# Tuning a nanobody against a Roadblock/LAMTOR2 domain

A methionine sits in a surface loop of the target, between a glycine and a proline, offering a flexible, greasy side chain to a binding partner. Neighboring strands and helices complete the site. The target is a Roadblock/LAMTOR2 domain-containing protein from Allacma fusca, and the sequence shown may be a single domain of it. All structures and binding outcomes here come from computation, not experiment.

Target sequence: MQADDIDDTVKRIAGHRGVLGVIIAARDGMPIKTTMDNTSTVLYVGTAIALFERSQSLVRDVDPSNALQFMRIRTAKYELMVSVEEEYIVVAVQNTKFTE

Starting nanobody (VHH): QVQLQESGGGLVQAGGSLRLSCAASGNISSINSYGWYRQAPGKEREFVAGILEDVTIYADSVKGRFTISRDNAKNTVYLQMNSLKPEDTAVYYCAAFDVRRRKLYWGQGTQVTVSS

Structure prediction before any mutation:
């Protein structure tokens, strides 16, 4: 993780084939950076936060000393990837034809 | 470095409206997003609304009642609060994220009290 990690990270992820968008948000939902339009950003941030909150709860139920770091949800049309950083959630949306 | 000053809080009857303002000053060239948080007595601070360029995001409890907006020329962010309820009573904080410093800056807070 170098200087300008946020901007560099977004550029690197968005440059991969099939990536439809990259969004960074605070763990509580505050949007920080997006490559997507308003409607998509709102939808995917809300989805990612809901998934994070529920998934972290499940992880902690199994082992209270553990913490969620990453999850991947593959659907028929795209793959949603959520990387959990210290203060941020990084969300990437990728066309499933390019995730292989 | 970054100064955030809230204003517009006060006492209002349920069903009423208030508009909060947050003026940003100092070294703000790398502030990319602004938000509003609130903290009710005895509760944790919670996210209320955020704005990143034209993208606006709201907590479920305020959707349809609150509107966040910004005036880039004045470096000011607003929270229009309509249809206020007693449960909206809290200290409201402005927040700004500096993408280069990777730091969230906070205002001092403004009290909003909604009476029955």
């Amino acid at each position: 993780m170098q200087a300008d990690d946020i901007d560099d990270t977004v550029k690197r992820i968005a440059g991969h084939r099939g990536v439809l968008g990259v969004i960074i948000a605070a763990r509580d939902g505050m949007p920080i950076k997006t490559t997507m339009d308003n409607t998509s950003t709102v939808l995917y941030v809300g989805t990612a936060i809901a998934l994070f909150e529920r998934s972290q709860s499940l992880v902690r139920d199994v082992d209270p000393s553990n913490a969620l770091q990453f999850m991947r949800i593959r659907t028929a049309k795209y793959e949603l990837m959520v990387s959990v950083e210290e203060e941020y959630i990084v969300v990437a949306v990728q066309n499933t034809k390019f995730t292989e | 470095q970054v100064q955030l000053q809230e204003s517009g809080g006060g006492l209002v009857q349920a069903g009423g409206s208030l508009r909060l303002s947050c003026a940003a000053s100092g070294n703000i060239s790398s502030i990319n997003s602004y938000g509003w948080y609130r903290q009710a007595p005895g509760k944790e601070r919670e996210f209320v609304a955020g704005i990143l360029e034209d993208v606006t995001i709201y907590a479920d409890s305020v959707k349809g009642r609150f509107t966040i907006s910004r005036d880039n020329a004045k470096n000011t962010v607003y929270l229009q609060m309509n249809s206020l309820k007693p449960e909206d009573t809290a200290v409201y904080y402005c927040a700004a994220f500096d993408v280069r410093r990777r730091k969230l800056y906070w205002g001092q807070g403004t009290q909003v009290t909604v009476s029955s």

Numbering runs sequentially along each chain rather than following an antibody scheme. At the start, the binder's framework residues Tyr37 and Phe47 cover the target's Asp28–Met30 loop. CDR1 hydrogen-bonds to the backbone of target Pro31 and Ile32, CDR2 stretches from that proline to a target helix, and CDR3 lies over target Ile6, Met30 and Ile32.

Every substitution is in the binder. Each variant is built on and compared with the template, the best design so far, and is carried forward only if it improves on it.

## Ile51→Ser + Phe97→Met

Ile51 in CDR2 only grazes target Pro31, while Phe97 in CDR3 packs against target Ile6 and Ile32. With both replaced, predicted affinity is lower. The binder adopts a different pose, with Met97 on target Gly29 and Val42 and Ser51 brushing target Asp28. The original hydrophobic fit is gone, but either substitution could be responsible.

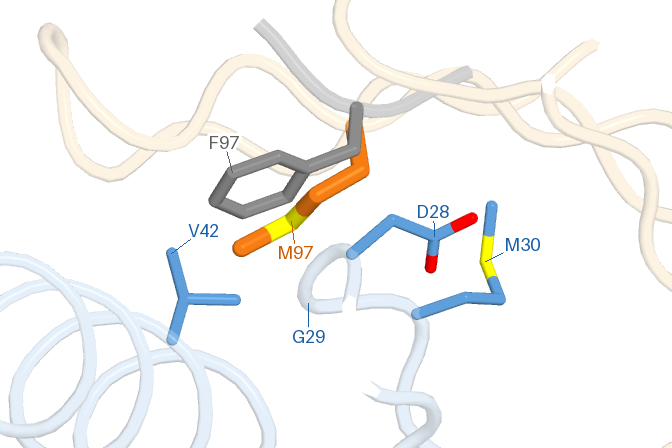
Phe97→Met near target Asp28, Gly29, Met30 and Val42, with the old binder laid onto the new pose (old side chain gray, new orange, target residues blue). In every panel, a dashed line is a polar contact in that particular model; the description keeps to bonds found in a majority of the models.

## Phe97→Leu

Here the ring resting on target Ile6 and Ile32 gives way to a branched aliphatic group, with nothing else changed. The variant is far inferior by the score, and no reliable binding pose emerges. Leucine is also hydrophobic, so the patch probably needs the reach and flat face of the ring.

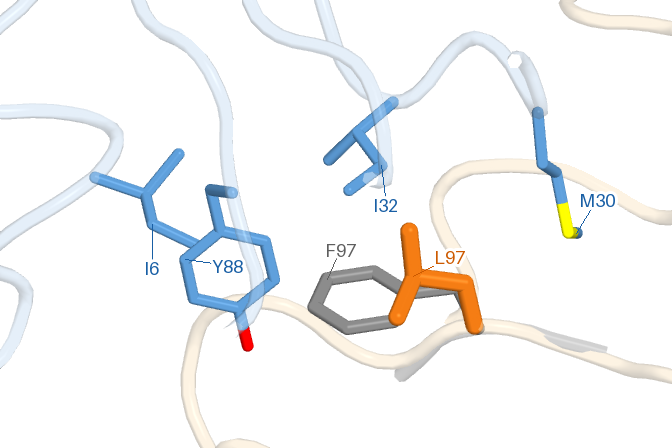
Phe97→Leu laid onto the template's pose, with target Ile6, Met30, Ile32 and Tyr88.

## Leu52→Tyr

Leu52 in CDR2 lies along the target from Pro31 to Thr34, where the loop becomes a strand. Tyrosine here gives lower predicted affinity. It keeps those partners and adds a hydrogen bond to target Lys33, but the pose shifts. Accommodating the larger ring may cost more than the new bond returns.

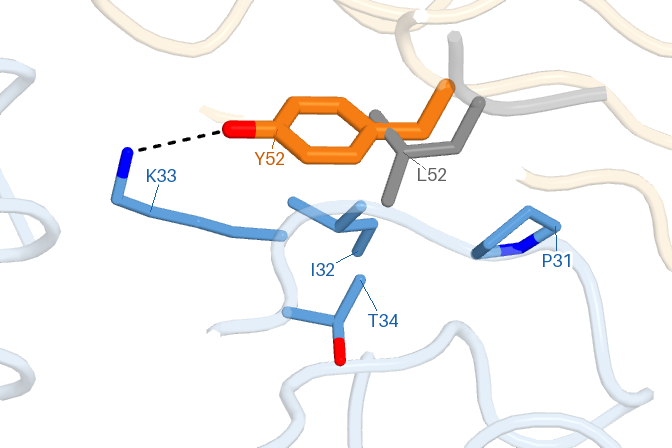
Leu52→Tyr beside target Pro31, Ile32, Lys33 and Thr34.

## Val99→Thr

Val99 in CDR3 packs against target Ile6, and threonine swaps one of its methyl groups for a hydroxyl. Predicted affinity is higher, and this variant becomes the template. Thr99 rests on the same isoleucine, so the contacts do not explain the gain. A partly exposed position may simply suit a more polar group.

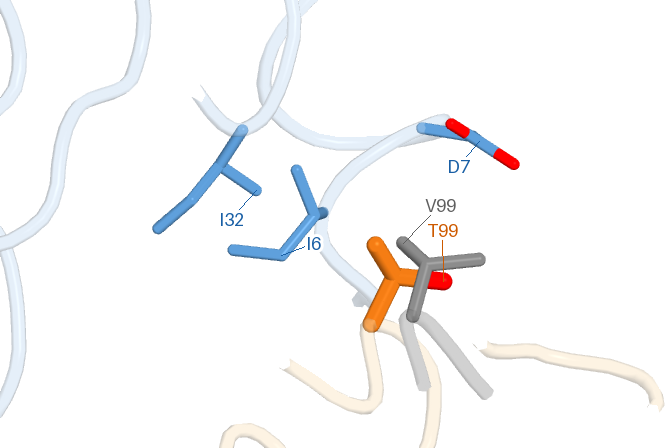
Val99→Thr with target Ile6, Asp7 and Ile32.

## Tyr34→Met

Tyr34 in CDR1 makes only glancing contact with target Met30. The methionine variant is inferior by the score. Its contact is just as marginal, and binder Asn32 even gains a hydrogen bond to the backbone of target Ile32. The ring may matter more for supporting the binder's own loops than for touching the target.

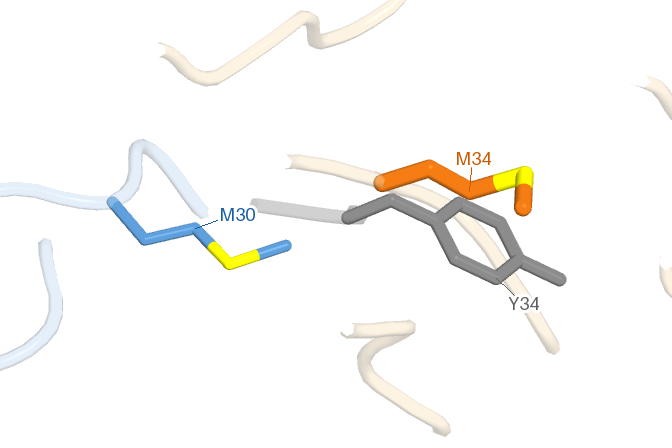
Tyr34→Met near target Met30.

## Ser33→Asp

Ser33 in CDR1 hydrogen-bonds to the backbone of target Pro31. With aspartate, predicted affinity is much lower and the complex cannot be modelled with confidence. Proline's backbone offers only a carbonyl acceptor, so a carboxylate would likely face an unfriendly oxygen while also paying to shed its water.

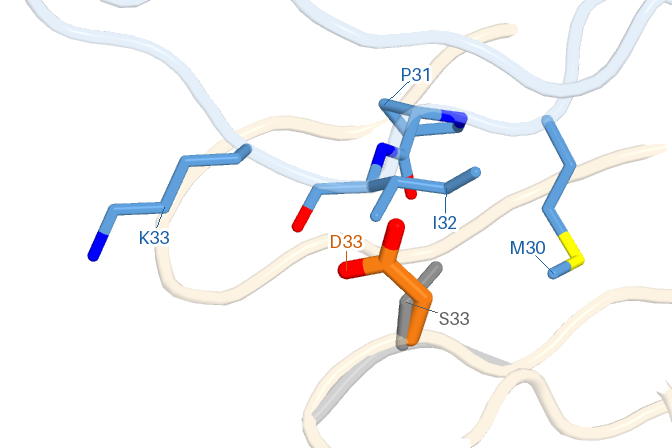
Ser33→Asp laid onto the template's pose, with target Met30, Pro31, Ile32 and Lys33.

## Ile57→Asn

Ile57 in CDR2 packs against target Pro31, Val42 and Val45. Asparagine leaves predicted affinity about the same, so the template keeps isoleucine. Asn57 gives up Val45 but retains the other partners and hydrogen-bonds to the backbone of target Gly29. Elsewhere, binder Val55 reaches target Pro31, and binder Arg100 forms a salt bridge with target Asp5. These gains appear to offset the lost hydrophobic contact.

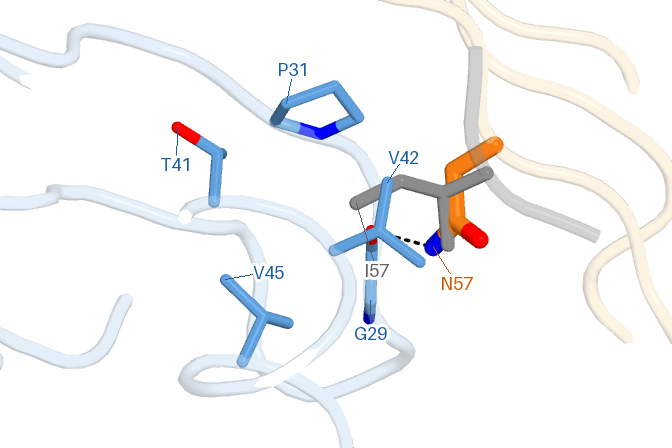
Ile57→Asn among target Gly29, Pro31, Thr41, Val42 and Val45.

## Gly50→Trp + Ile57→His

Gly50 in CDR2 just skims target Met30 and Pro31, and Ile57 lies against that proline and target Val42 and Val45. Placing rings at both positions is far inferior by the score, with no dependable pose. Crowding against the target loop is plausible, though the two effects cannot be separated here.

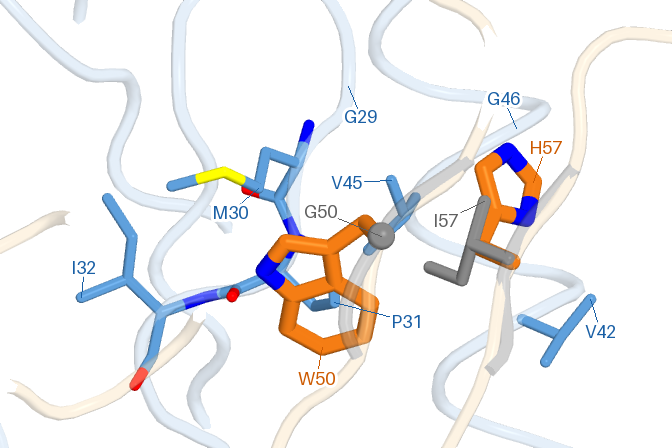
Gly50→Trp + Ile57→His laid onto the template's pose, with target Gly29 to Ile32, Val42, Val45 and Gly46.

## Ile51→Thr

Ile51, at the fringe of target Pro31, becomes a smaller polar residue that is still β-branched. Predicted affinity is much lower. Thr51 grazes the same proline, while binder Phe97 loses a contact the template makes with target Tyr88. Such a large effect from a marginal position suggests that isoleucine helps hold the binder's binding face in shape.

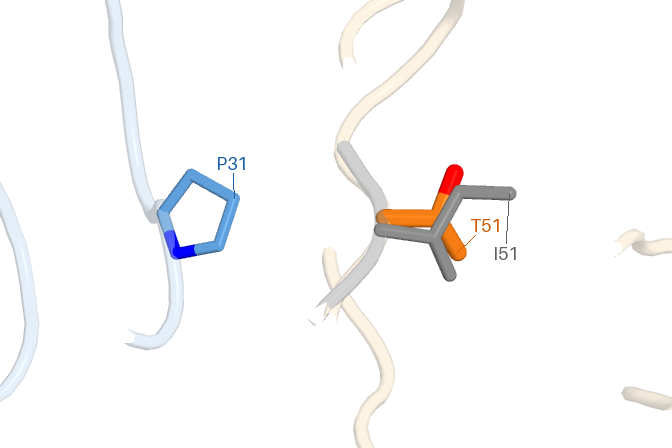
Ile51→Thr near target Pro31.

## Leu52→Ala + Ile57→Asn

In the template, Leu52 covers target Pro31, Ile32 and Lys33, and Ile57 meets target Pro31, Val42 and Val45. The double variant is superior by the score and becomes the new template.

Ala52 retains Pro31 and Ile32, while Asn57 again trades Val45 for a hydrogen bond to the target's Gly29 backbone. Binder Val55 now packs on target Thr34, and the backbone of binder Thr56 hydrogen-bonds to target Asn38, although binder Ser33 loses its bond to target Pro31. Asn57 alone made little difference, which points to alanine, by itself or in concert with it. A smaller side chain probably lets CDR2 settle against the target.

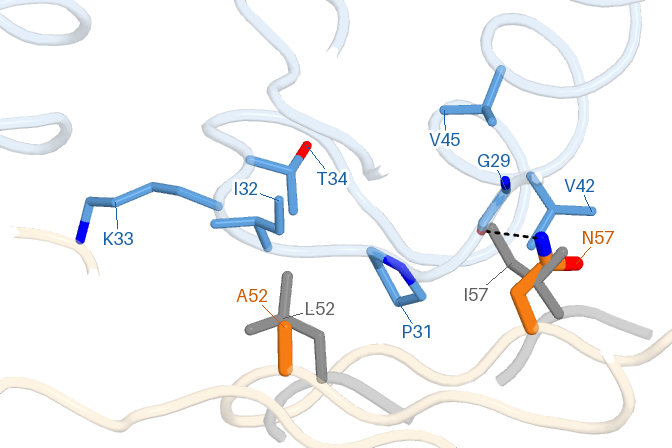
Leu52→Ala + Ile57→Asn with target Gly29, Pro31 to Thr34, Val42 and Val45.

## Ala52→Phe + Ala96→Met

Ala52 sits against target Pro31 and Ile32, and Ala96 in CDR3 hardly reaches target Met30. Enlarging both yields lower predicted affinity. The pose shifts, with Phe52 spanning target Pro31, Thr34, Asn38, Thr41 and Val42, while Met96 stays peripheral. CDR1 regains hydrogen bonds to the target backbone, but binder Phe47 leaves target Asp28, and binder Tyr37 bonds to that residue's backbone instead of its side chain. The shift echoes Tyr52, although Met96 may contribute.

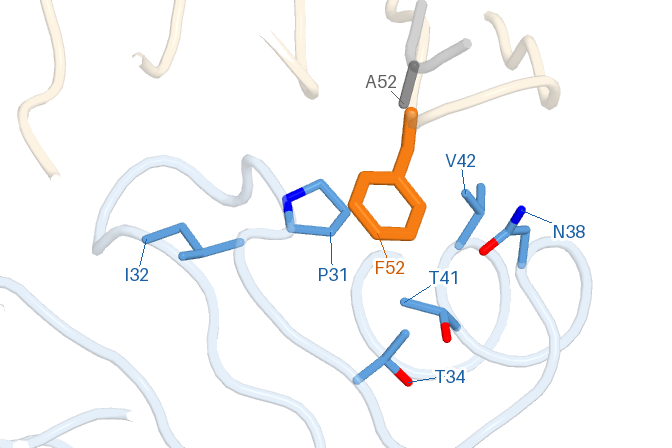
Ala52→Phe with target Pro31, Ile32, Thr34, Asn38, Thr41 and Val42, the old binder laid onto the new pose.

## Ile51→Trp + Arg102→Tyr

Ile51 lightly touches target Pro31. Arg102 in CDR3 hydrogen-bonds to target Thr9, Tyr88 and the backbone of Asp4 and Asp5, and packs on target Ile6 and Tyr88. This pair of substitutions is inferior by the score. Trp51 remains marginal. Tyr102 keeps that packing and bonds to the target backbone from Asp4 to Ile6, but not to Thr9 or Tyr88. Arginine's branching hydrogen-bond donors may suit this acidic region better, yet the loss of Ile51 could equally explain the result.

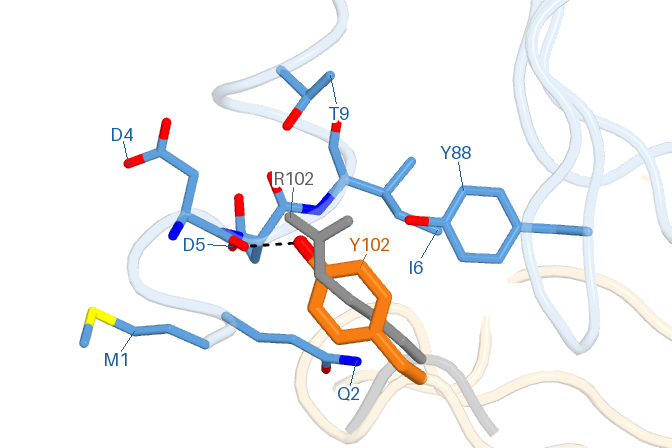
Arg102→Tyr among target Met1, Gln2, Asp4, Asp5, Ile6, Thr9 and Tyr88.

## Gly50→Leu

Gly50, close to target Met30 and Pro31, now receives a side chain as the only change. Predicted affinity is far lower, and no convincing pose is found. Together with the tryptophan variant, this suggests that the lack of a side chain leaves room for the target's loop.

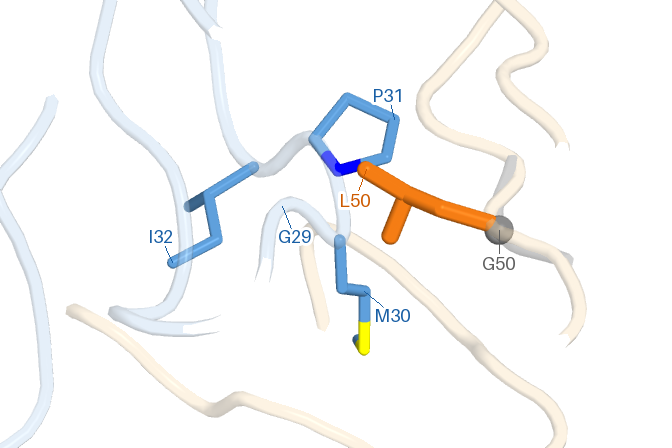
Gly50→Leu laid onto the template's pose, with target Gly29, Met30, Pro31 and Ile32.

## Tyr34→Ile + Leu104→Val

Both residues border target Met30: Tyr34 brushes it, and Leu104 in CDR3 packs against it. The variant proves far inferior by the score, with its placement on the target uncertain. Valine may fall short of the methionine, and isoleucine removes a ring whose loss was already unfavorable, so neither can be singled out.

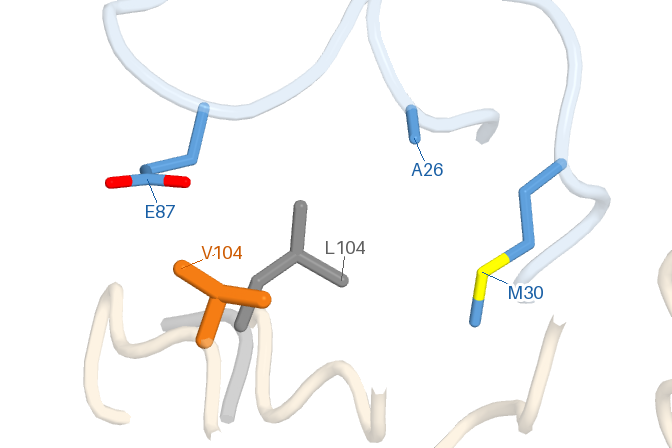
Leu104→Val laid onto the template's pose, with target Ala26, Met30 and Glu87.

## Arg101→Thr

Arg101 in CDR3 has no persistent partner on the target. With threonine, predicted affinity is essentially unchanged, and the template stays. Thr101 likewise makes no lasting contact, though binder Tyr37 picks up target Met30. Position 101 probably faces solvent, where its charge matters little.

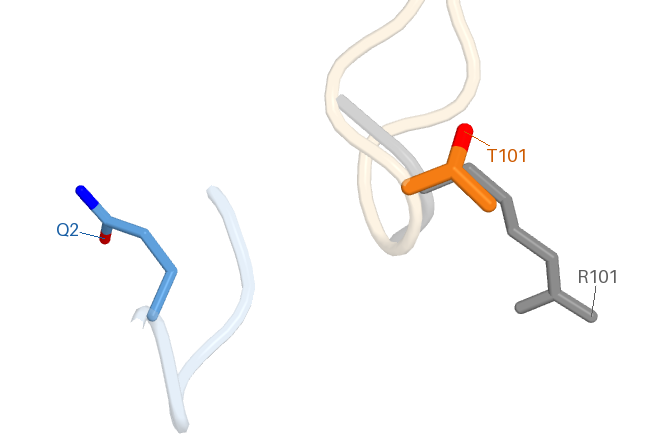
Arg101→Thr shown with target Gln2.

## Gly35→Glu

Gly35 in CDR1 lies at the edge of target Met30. Glutamate makes predicted affinity much lower and leaves no trustworthy pose. It probably forces both bulk and negative charge into a tight space near the target's hydrophobic methionine and acidic Asp28.

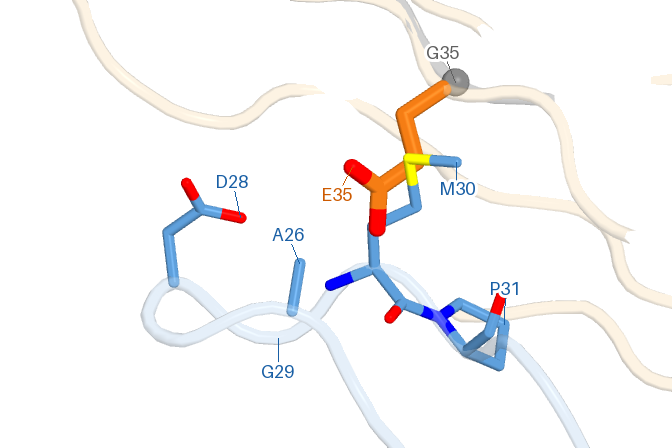
Gly35→Glu laid onto the template's pose, with target Ala26 and Asp28 to Pro31.

## Tyr34→Phe

This substitution removes just the hydroxyl from the residue that brushes target Met30. The variant is comparable by the score and is not carried forward. Phe34 makes the same faint contact. Set beside the methionine and isoleucine variants, it implies that the ring matters and the hydroxyl is dispensable.

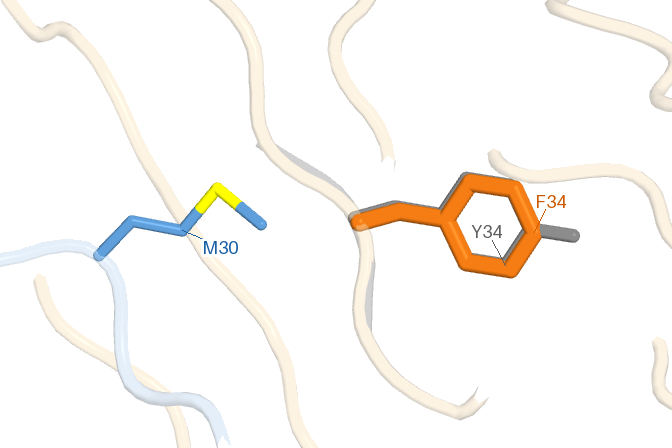
Tyr34→Phe near target Met30.

## Thr99→Tyr

In the current template, Thr99 packs on target Ile6 and shares a backbone-to-backbone hydrogen bond with it. Tyrosine leaves predicted affinity roughly level, so threonine stays. Tyr99 preserves both interactions, extends to target Asp7, Ile32 and Lys33, and hydrogen-bonds to the Ile32 backbone. The added contacts bring no clear benefit, perhaps because the main-chain bond, which both residues make, does much of the work.

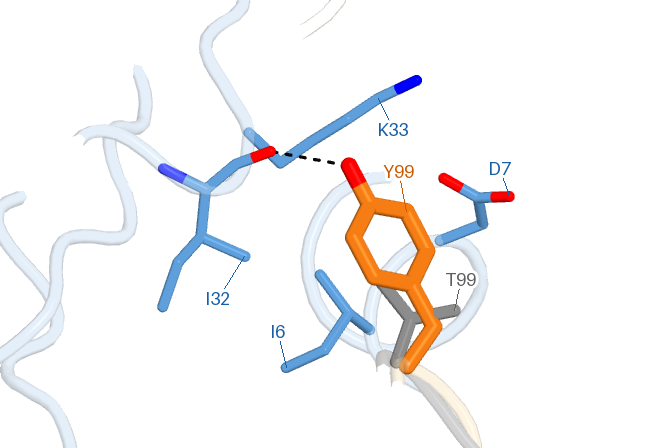
Thr99→Tyr with target Ile6, Asp7, Ile32 and Lys33.

## Ile51→Gln

Ile51, with its slight contact to target Pro31, is exchanged for a flexible polar residue. Predicted affinity is lower. Gln51 remains peripheral, and binder Asn32 and Ser33 regain hydrogen bonds to the target backbone. Binder Tyr37 gains target Met30 but loses its bond to target Asp28. Every variant lacking Ile51 has been inferior by the score, consistent with a structural role.

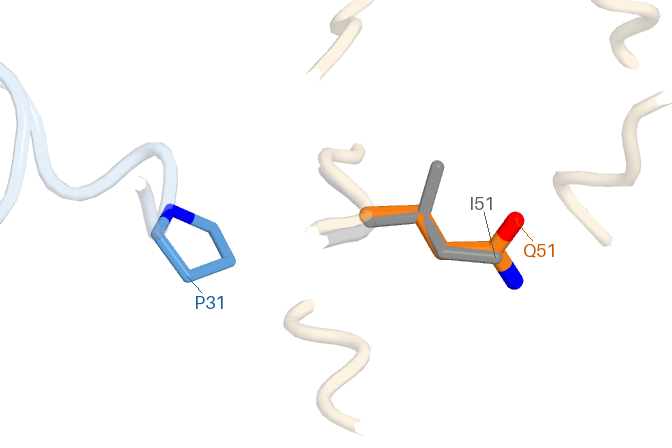
Ile51→Gln near target Pro31.

## The resulting design

The best design carries Leu52→Ala + Ile57→Asn + Val99→Thr. Its predicted affinity is far higher than that of the starting nanobody, and its interface is modelled with confidence.

Final sequence: QVQLQESGGGLVQAGGSLRLSCAASGNISSINSYGWYRQAPGKEREFVAGIAEDVTNYADSVKGRFTISRDNAKNTVYLQMNSLKPEDTAVYYCAAFDTRRRKLYWGQGTQVTVSS

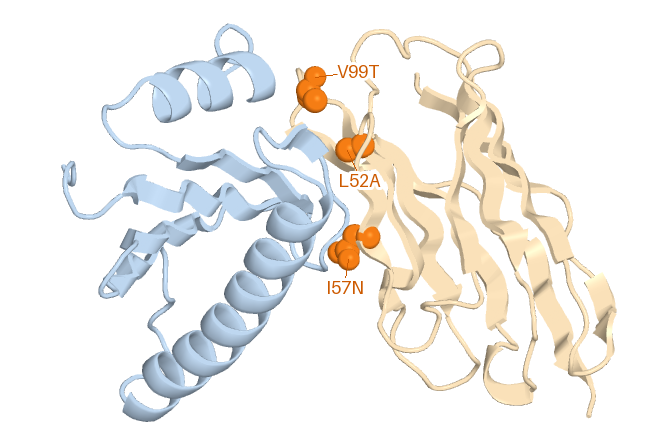
The final complex, with the target pale blue, the binder pale orange and the side chains that differ from the start as orange spheres.

## What this target wants from a binder

The predictions favor a close fit around the target's Asp28–Pro31 loop. In the final model, binder Tyr37 hydrogen-bonds to target Asp28, Phe47 covers the loop, and Leu104 meets target Met30. Glycines at binder positions 35 and 50 appear to supply the clearance.

In CDR2, the predictions favor small Ala52 paired with Asn57, whose amide reaches the target's Gly29 backbone. Binder Val55 and Thr56 then engage the target helix around Asn38. In CDR3, they favor aromatic Phe97 against target Ile6, Ile32 and Tyr88, and threonine or tyrosine at 99 beside target Ile6. Binder Arg102 ties together the target's N-terminal segment and Tyr88, though it was never replaced alone. Behind these contacts, the binder appears to need isoleucine at 51 and an aromatic ring at 34, while position 101 seems tolerant.

The predictions disfavor large rings at binder position 52, bulk at 50, acidic side chains at 33 or 35, and leucine in place of Phe97. Extra contacts alone do not ensure higher predicted affinity, especially when the binder must shift to make them.